# Reading the interface between a minibinder and a DUF4160 protein

The binder covers a surface of a bacterial DUF4160 domain-containing protein where helix, strand and loop residues meet, mixing hydrophobic side chains with polar and charged ones.

Target sequence: MPKLYEYFGLIVLFYSNEHEPIHVHGKYQGAESKAEIIIDNGEIADIHYFSLRGKRPMDSKKLKDFKIIVEYFAEEIVQSWIDYFVLHKPVATTKNTQKIRQV

Starting binder, 77 residues: QKHYKTYDLIIPKSDTEKVDKFFDIIDNSPNGIRLPTLKPKTKAFFVRTEIDGIPLMIVLVEEDGFLYVKIIDLSNQ

A model of the two together, with the target as the first chain:
């Protein structure tokens, strides 16, 4: 499971057996959410968020943190997906020790 | 929870006949959406198409003299 980001205990990762384009997961203290990044006409058009069957959903504060991470790094996540699933390259984990500001 | 069937190919770009066949499929796909490269470093195309009634996602990535092809069968969504 390639971890992409660590952000105050929130882990953002791909599952190595999940080839759906383009899905990324967030995990926090047993809670889990999924994001789908929608690409249209060469651009990120939208990002959809889901809870998972059989997994405890994130509370609103942690879901907000997950959304902040995914939206801030959306283009890097797409590149990491290509690198890992299409080019078969390893991907490195980025550890964020500073709060990401929304402006 | 669904798992799509996927197929992976790595084609040398010197094999122009195979490379041209993949781009012909994409260019002639009536429902295909060609997505240009999202980042300047990686030339990638995400194409949704239908071949023989089967909905597919085809991802083409050009890198280091190769065409990387991932085909995702969407029929189980």
């Amino acid at each position: 499971m390639p971890k992409l980001y660590e952000y105050f205990g929130l882990i953002v990762l791909f599952y190595s057996n999940e080839h759906e384009p383009i899905h990324v997961h967030g995990k926090y203290q047993g809670a889990e959410s999924k994001a789908e990044i929608i690409i249209d006409n060469g651009e990120i058009a939208d990002i959809h968020y889901f809870s998972l069957r059989g997994k405890r959903p994130m509370d609103s504060k942690k879901l907000k943190d997950f959304k902040i991470i995914v939206e801030y790094f959306a283009e890097e996540i797409v590149q990491s997906w290509i690198d890992y699933f299409v080019l078969h390259k390893p991907v490195a984990t980025t550890k964020n020790t500073q709060k990401i500001r929304q402006v | 929870q669904k798992h799509y069937k996927t197929y992976d190919l790595i084609i040398p770009k010197s094999d122009t006949e195979k490379v041209d066949k993949f781009f012909d499929i994409i260019d002639n796909s009536p429902n295909g959406i060609r997505l240009p490269t999202l980042k300047p470093k990686t030339k990638a195309f995400f194409v949704r198409t239908e071949i023989d009634g089967i909905p597919l996602m085809i991802v083409l990535v050009e890198e280091d003299g190769f065409l990387y092809v991932k085909i995702i069968d969407l029929s189980n969504q």

All structures and outcomes here come from a structural model and remain plausible but untested predictions. Each step makes one or more swaps in the current lead, the best binder so far.

## Step 1: T42M

Problem: Binder loop residue T42 hydrogen-bonds to target Q79. What happens with methionine there?

Solution: Predicted binding is about the same, so the start remains the current lead. M42 rests against target Q79 and I82, perhaps trading the hydrogen bond for packing of similar value.

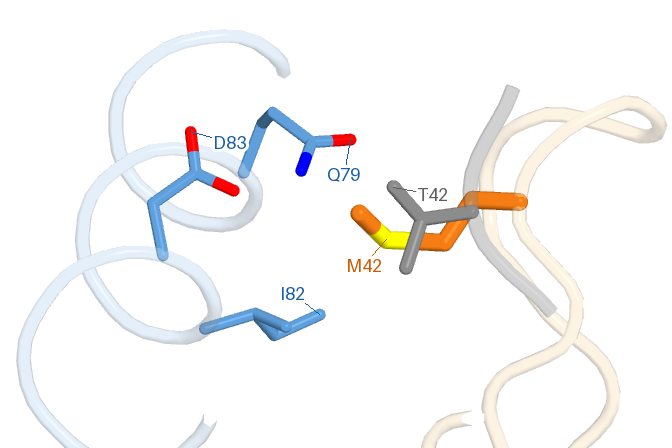
T42M, with the old side chain gray, the new one orange, and target Q79, I82 and D83 blue. In every panel, a dashed line is a polar contact in that particular model; a bond that most other predictions lack is treated as absent in the text.

## Step 2: Y68L/I72H

Problem: On the binder's fourth strand, Y68 contacts target L87 and I72 contacts target P21. How does Y68L/I72H fare?

Solution: The calculation strongly disfavors the pair, which is dropped. No reliable pose emerges, so contacts cannot explain why, though shrinking one side chain and making the other more polar may undermine hydrophobic packing.

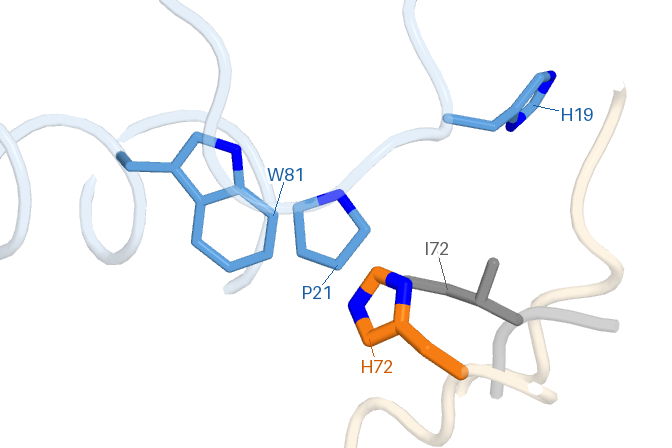
I72H with target H19, P21 and W81.

## Step 3: I33V/E63K

Problem: Binder loop residue I33 grazes target D40 and N41, while third-strand E63 touches target L87 and forms a salt bridge with K89. What does I33V/E63K do?

Solution: Predicted binding hardly changes, and neither swap is kept. V33 has no lasting contact. K63 places a like charge near target K89 but still touches L87, suggesting that the salt bridge adds little here.

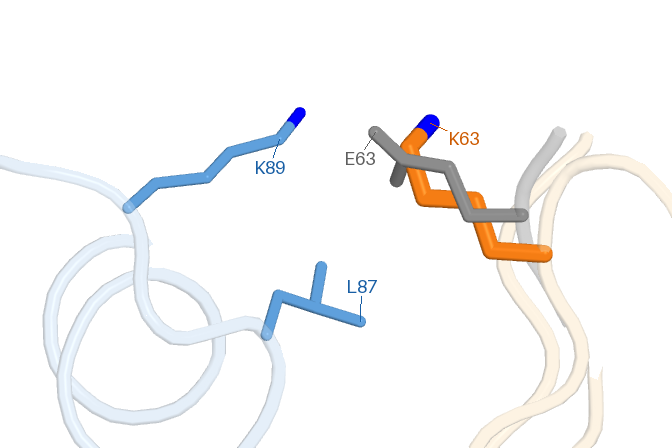
E63K with target L87 and K89.

## Step 4: K2T/K39Q

Problem: Binder loop residues K2 and K39 brush target E20 and E75, respectively. How does K2T/K39Q compare?

Solution: The calculation finds little difference, and the current lead stays. T2 makes no stable contact, while Q39 meets target Q79. Both lysines probably contribute little in this pose.

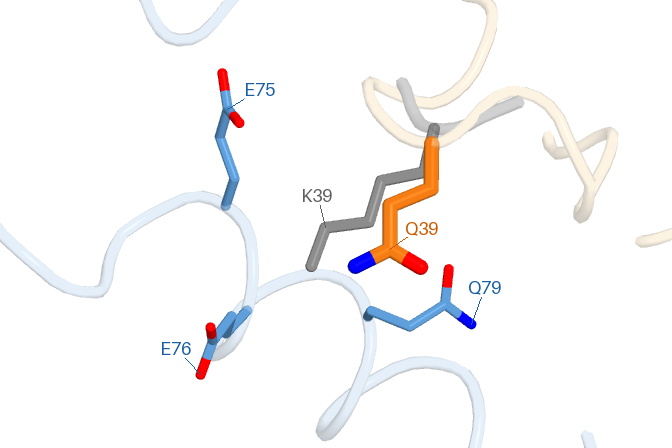
K39Q with target E75, E76 and Q79.

## Step 5: E63Q

Problem: Binder E63 pairs with target K89 and lies against L87. What follows when E63Q removes its charge?

Solution: Computed binding holds level, and the swap is set aside. Q63 loses the salt bridge but retains target L87, again suggesting that the charge is dispensable in this pose.

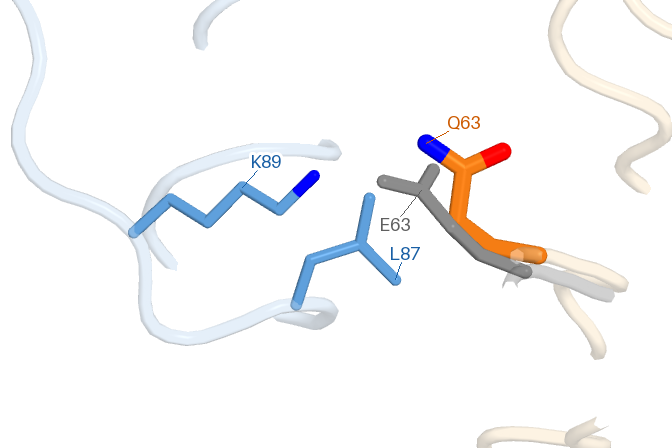
E63Q with target L87 and K89.

## Step 6: Y68F

Problem: Binder Y68 leans on target L87. What is the effect of removing its hydroxyl with Y68F?

Solution: The variant is predicted to bind about as tightly, so tyrosine stays. F68 also meets target L87, implying that the ring supplies this contact.

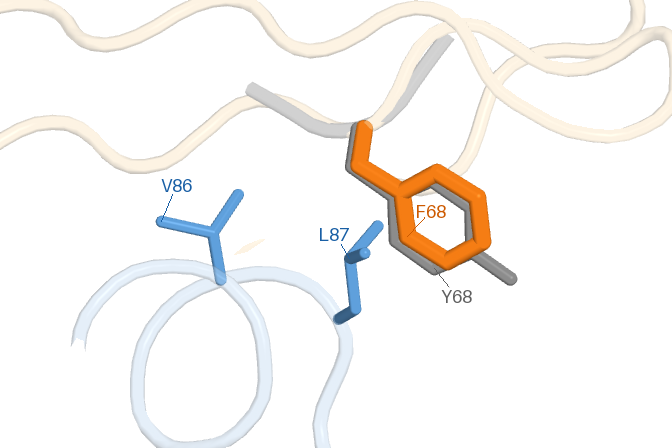
Y68F with target V86 and L87.

## Step 7: L38K/V61F

Problem: Binder loop residue L38 contacts target I39 and V78, and third-strand V61 sits against target I82, V86 and L87. What comes of L38K/V61F?

Solution: This variant is predicted to bind much more weakly and is discarded. Its pose is too uncertain for contacts to be read. A charge beside hydrophobic residues, a bulky ring in a snug site, or both could be responsible.

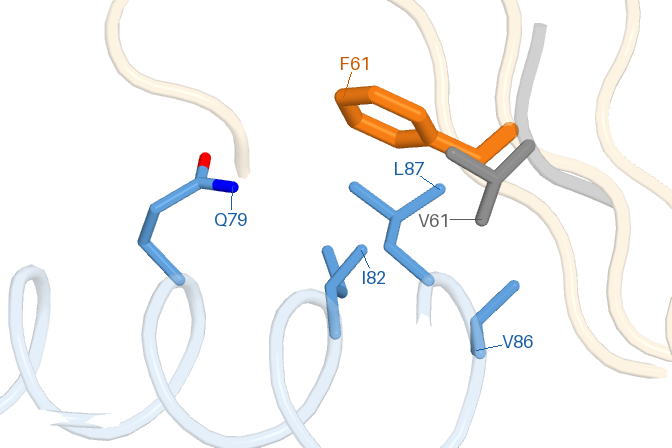
V61F with target Q79, I82, V86 and L87.

## Step 8: Y4R/A44L

Problem: Binder loop residue Y4 lies against target E20, and second-strand A44 just reaches target I82. How does Y4R/A44L perform?

Solution: The pair is predicted to impair binding and is not kept. R4 forms a salt bridge with target E20, and L44 packs against I82. However, binder F46 loses target I82 and binder E63 loses target L87, so the new contacts may come at the expense of existing ones.

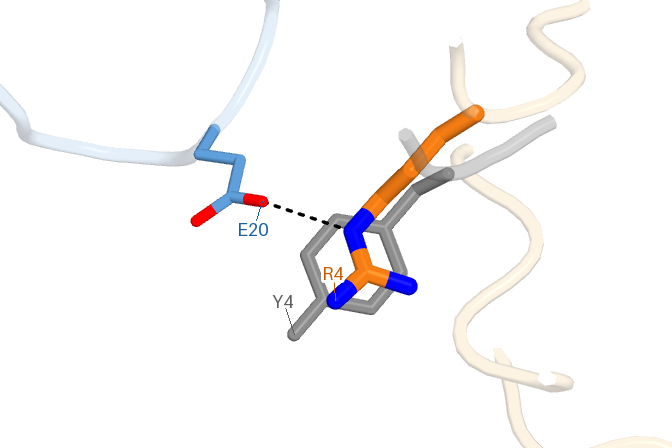
Y4R with target E20.

## Step 9: L38S

Problem: Binder L38 rests on target I39 and V78. What happens when L38S puts a small polar residue there?

Solution: The variant is predicted to bind more tightly and becomes the current lead. The pose shifts, with S38 touching target Q79 and hydrogen-bonding to it through the binder backbone. Binder D8 gains a hydrogen bond to target H88, and binder I33 and R34 settle against target I39 and G42, respectively. Binder F46 leaves target I22, W81 and I82. The gain probably reflects this rearrangement more than serine's own chemistry.

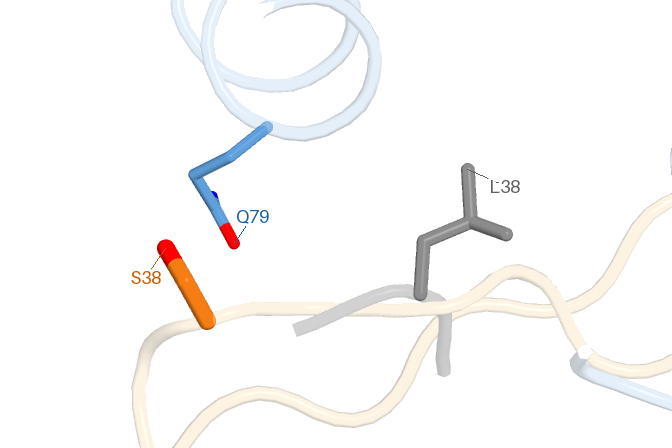
L38S with target Q79, the old binder overlaid on the new pose.

## Step 10: T42M/F46M

Problem: Binder T42 now lacks a stable contact, and second-strand F46 touches target P21. What does T42M/F46M do?

Solution: The calculation favors the pair, and both swaps enter the current lead. M42 skims target Q79, I82, D83 and L87, while M46 keeps target P21. Binder I72 also reaches P21, and binder M57 loses target E20. Flexible methionines may suit the shifted interface, though neither can be credited separately.

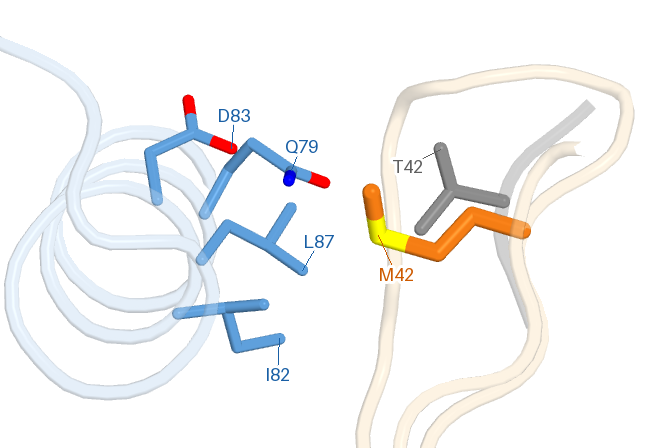
T42M with target Q79, I82, D83 and L87.

## Step 11: H3S

Problem: Binder loop residue H3 lightly touches target N17. How does H3S compare?

Solution: Predicted binding is essentially unchanged, and histidine stays. S3 makes a similarly faint contact, consistent with a peripheral position.

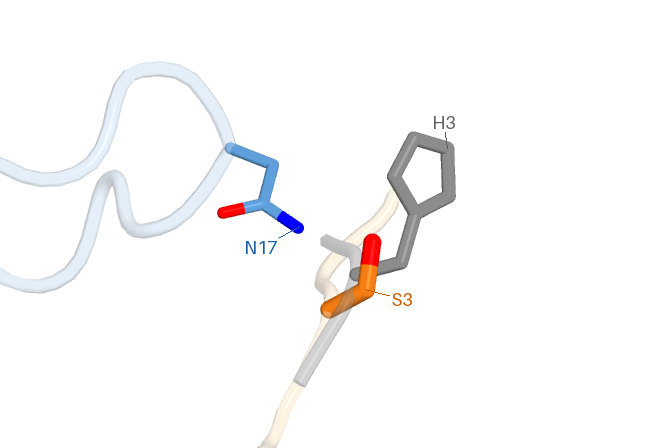
H3S with target N17.

## Step 12: I33L/P36S

Problem: In the binder loop, I33 contacts target I39, and P36 sits against target I39, G42 and V78. What results from I33L/P36S?

Solution: Binding is predicted to be much weaker, so both swaps are dropped. L33 only grazes target I39, and S36 only grazes G42. Binder Q1 and M42 gain contacts with target N17 and L87, but binder D8 and S38 lose hydrogen bonds to target H88 and Q79. Isoleucine's branching and proline's rigid ring may together help seat the loop.

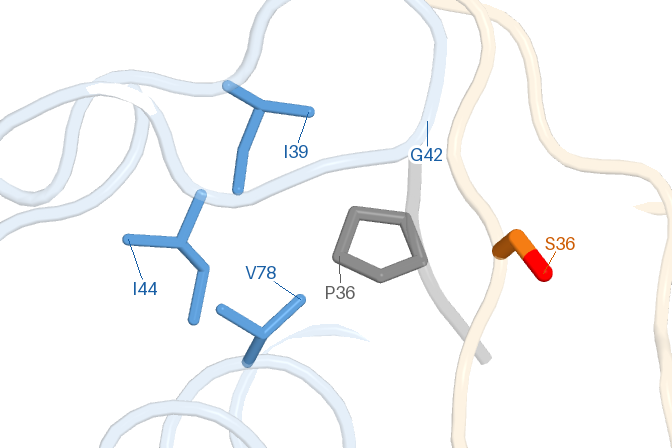
P36S with target I39, G42, I44 and V78.

## Step 13: P36R/K70T

Problem: Binder P36 contacts target I39, G42 and V78. Fourth-strand K70 touches target V86 and hydrogen-bonds to the F85 backbone. How does P36R/K70T fare?

Solution: The pair is disfavored by the calculation, and the current lead stands. R36 touches target E43 and forms a backbone-to-backbone hydrogen bond with G42, but loses proline's hydrophobic contacts. T70 keeps target V86 without bonding to F85, and binder D8 loses its bond to target H88. New hydrogen bonds from binder H3 and T37 apparently do not compensate.

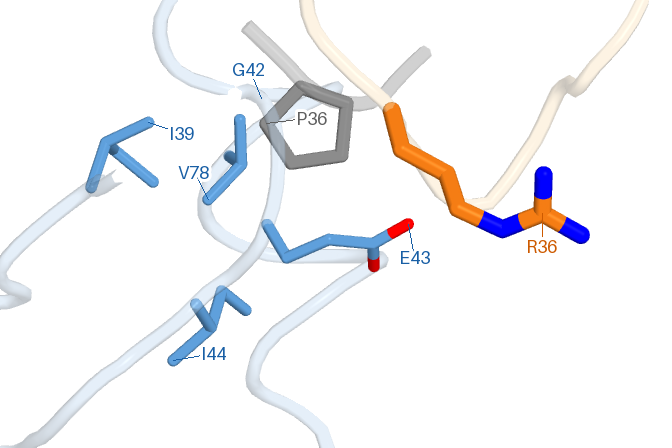
P36R with target I39, G42, E43, I44 and V78.

## Step 14: T6S/S38L

Problem: On the binder's first strand, T6 touches target H19, while loop residue S38 hydrogen-bonds to target Q79 through both backbone and side chain. What does T6S/S38L do?

Solution: The pair is predicted to improve binding and joins the current lead. S6 has no lasting contact. L38 keeps the backbone bond and lies along target E75, E76 and Q79, rather than its original partners I39 and V78. Leucine may cover more of the helix in this pose, although its effect is not separated from that of T6S.

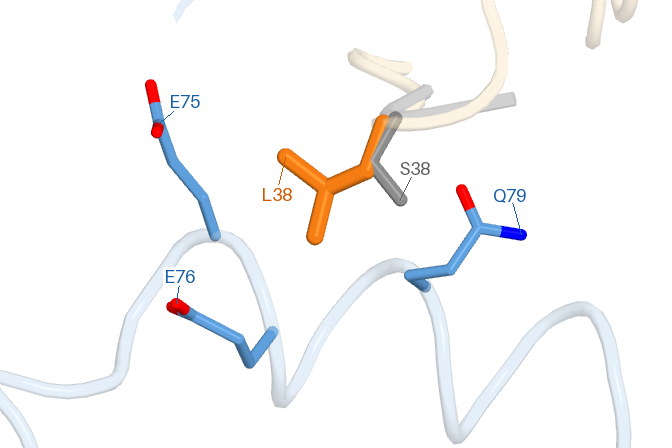
S38L with target E75, E76 and Q79.

## Step 15: M42Y/E63L

Problem: Binder M42 brushes target Q79, I82, D83 and L87, and binder E63 forms a salt bridge with target K89. How does M42Y/E63L compare?

Solution: The variant is predicted to bind more weakly and is set aside. Y42 contacts target Q79 and L87 and hydrogen-bonds to D83, while L63 meets L87. Losing the salt bridge, along with binder K39's packing against target Q79, may outweigh these additions.

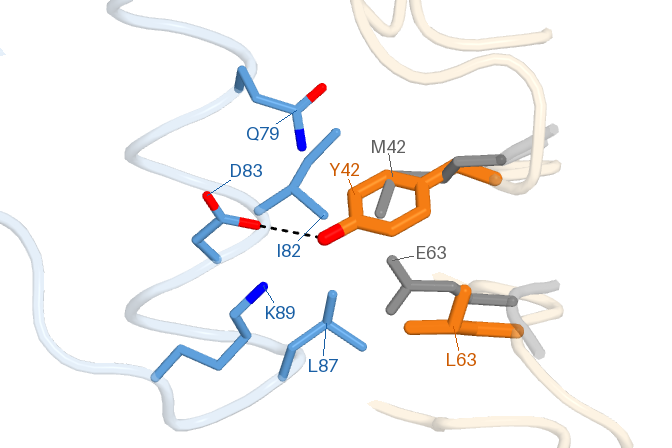
M42Y/E63L with target Q79, I82, D83, L87 and K89.

## Step 16: I72T

Problem: Binder I72 has no persistent target contact in the current lead. What follows from I72T?

Solution: The calculation has no clear preference, so isoleucine stays. T72 reaches target E18, a contact that seems to add little.

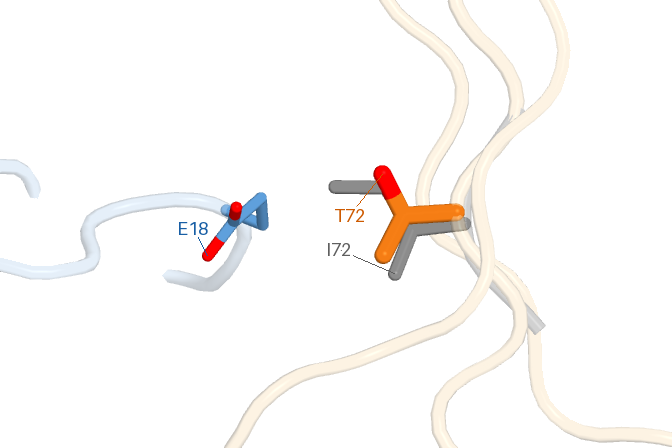
I72T with target E18.

## Step 17: Y4K/L35G

Problem: Binder Y4 grazes target H19, and loop residue L35 rests on target I39 and I82. What is the effect of Y4K/L35G?

Solution: The pair is predicted to impair binding severely and is discarded. Neither new residue holds a contact, and the pose shifts. Despite new contacts from binder I33 and L38, binder P36 leaves target I39, and hydrogen bonds to target H88 and G42 disappear. Glycine may remove a hydrophobic anchor and loosen the loop, though Y4K could contribute.

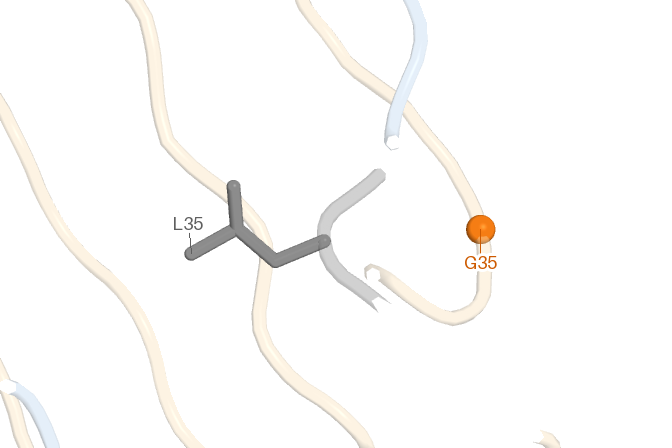
L35G, with the old binder overlaid on the new pose and no target residue near enough to draw.

## The best design

The best design comes from step 14: QKHYKSYDLIIPKSDTEKVDKFFDIIDNSPNGIRLPTLKPKMKAFMVRTEIDGIPLMIVLVEEDGFLYVKIIDLSNQ

It differs from the start by T6S/T42M/F46M and is predicted to bind much more tightly, with a confidently modelled interface. Binder position 38 is leucine again, but with different partners.

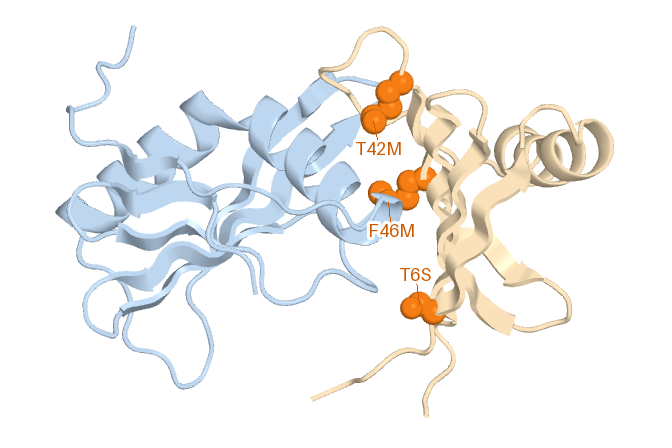
The final complex, with the target pale blue, the binder pale orange, and side chains that differ from the start as orange spheres.

## What this target wants from a binder

The predictions favor a well-shaped hydrophobic loop, with binder I33, L35 and P36 gathered around target I39 and reaching V78 and I82. Backbone hydrogen bonds from binder R34 and L38 to target G42 and Q79 flank this cluster.

On the binder's strands, compact hydrophobic V59 and V61 and an aromatic ring at 68 cover target W81, I82, V86 and L87. Polar links join binder D8 to target H88 and binder K70 to the target F85 backbone. Binder K39 and E63 form salt bridges with target D83 and K89, although the charge at 63 appears dispensable in the starting pose. Methionines at binder 42 and 46 are favored together.

The calculation disfavors variants that replace binder L35 or P36, combine lysine at 38 with a bulky residue at 61, or pair Y68L with I72H. All are double swaps, so individual blame is uncertain. It also argues against adding a salt bridge or hydrogen bond when established packing is lost along the way.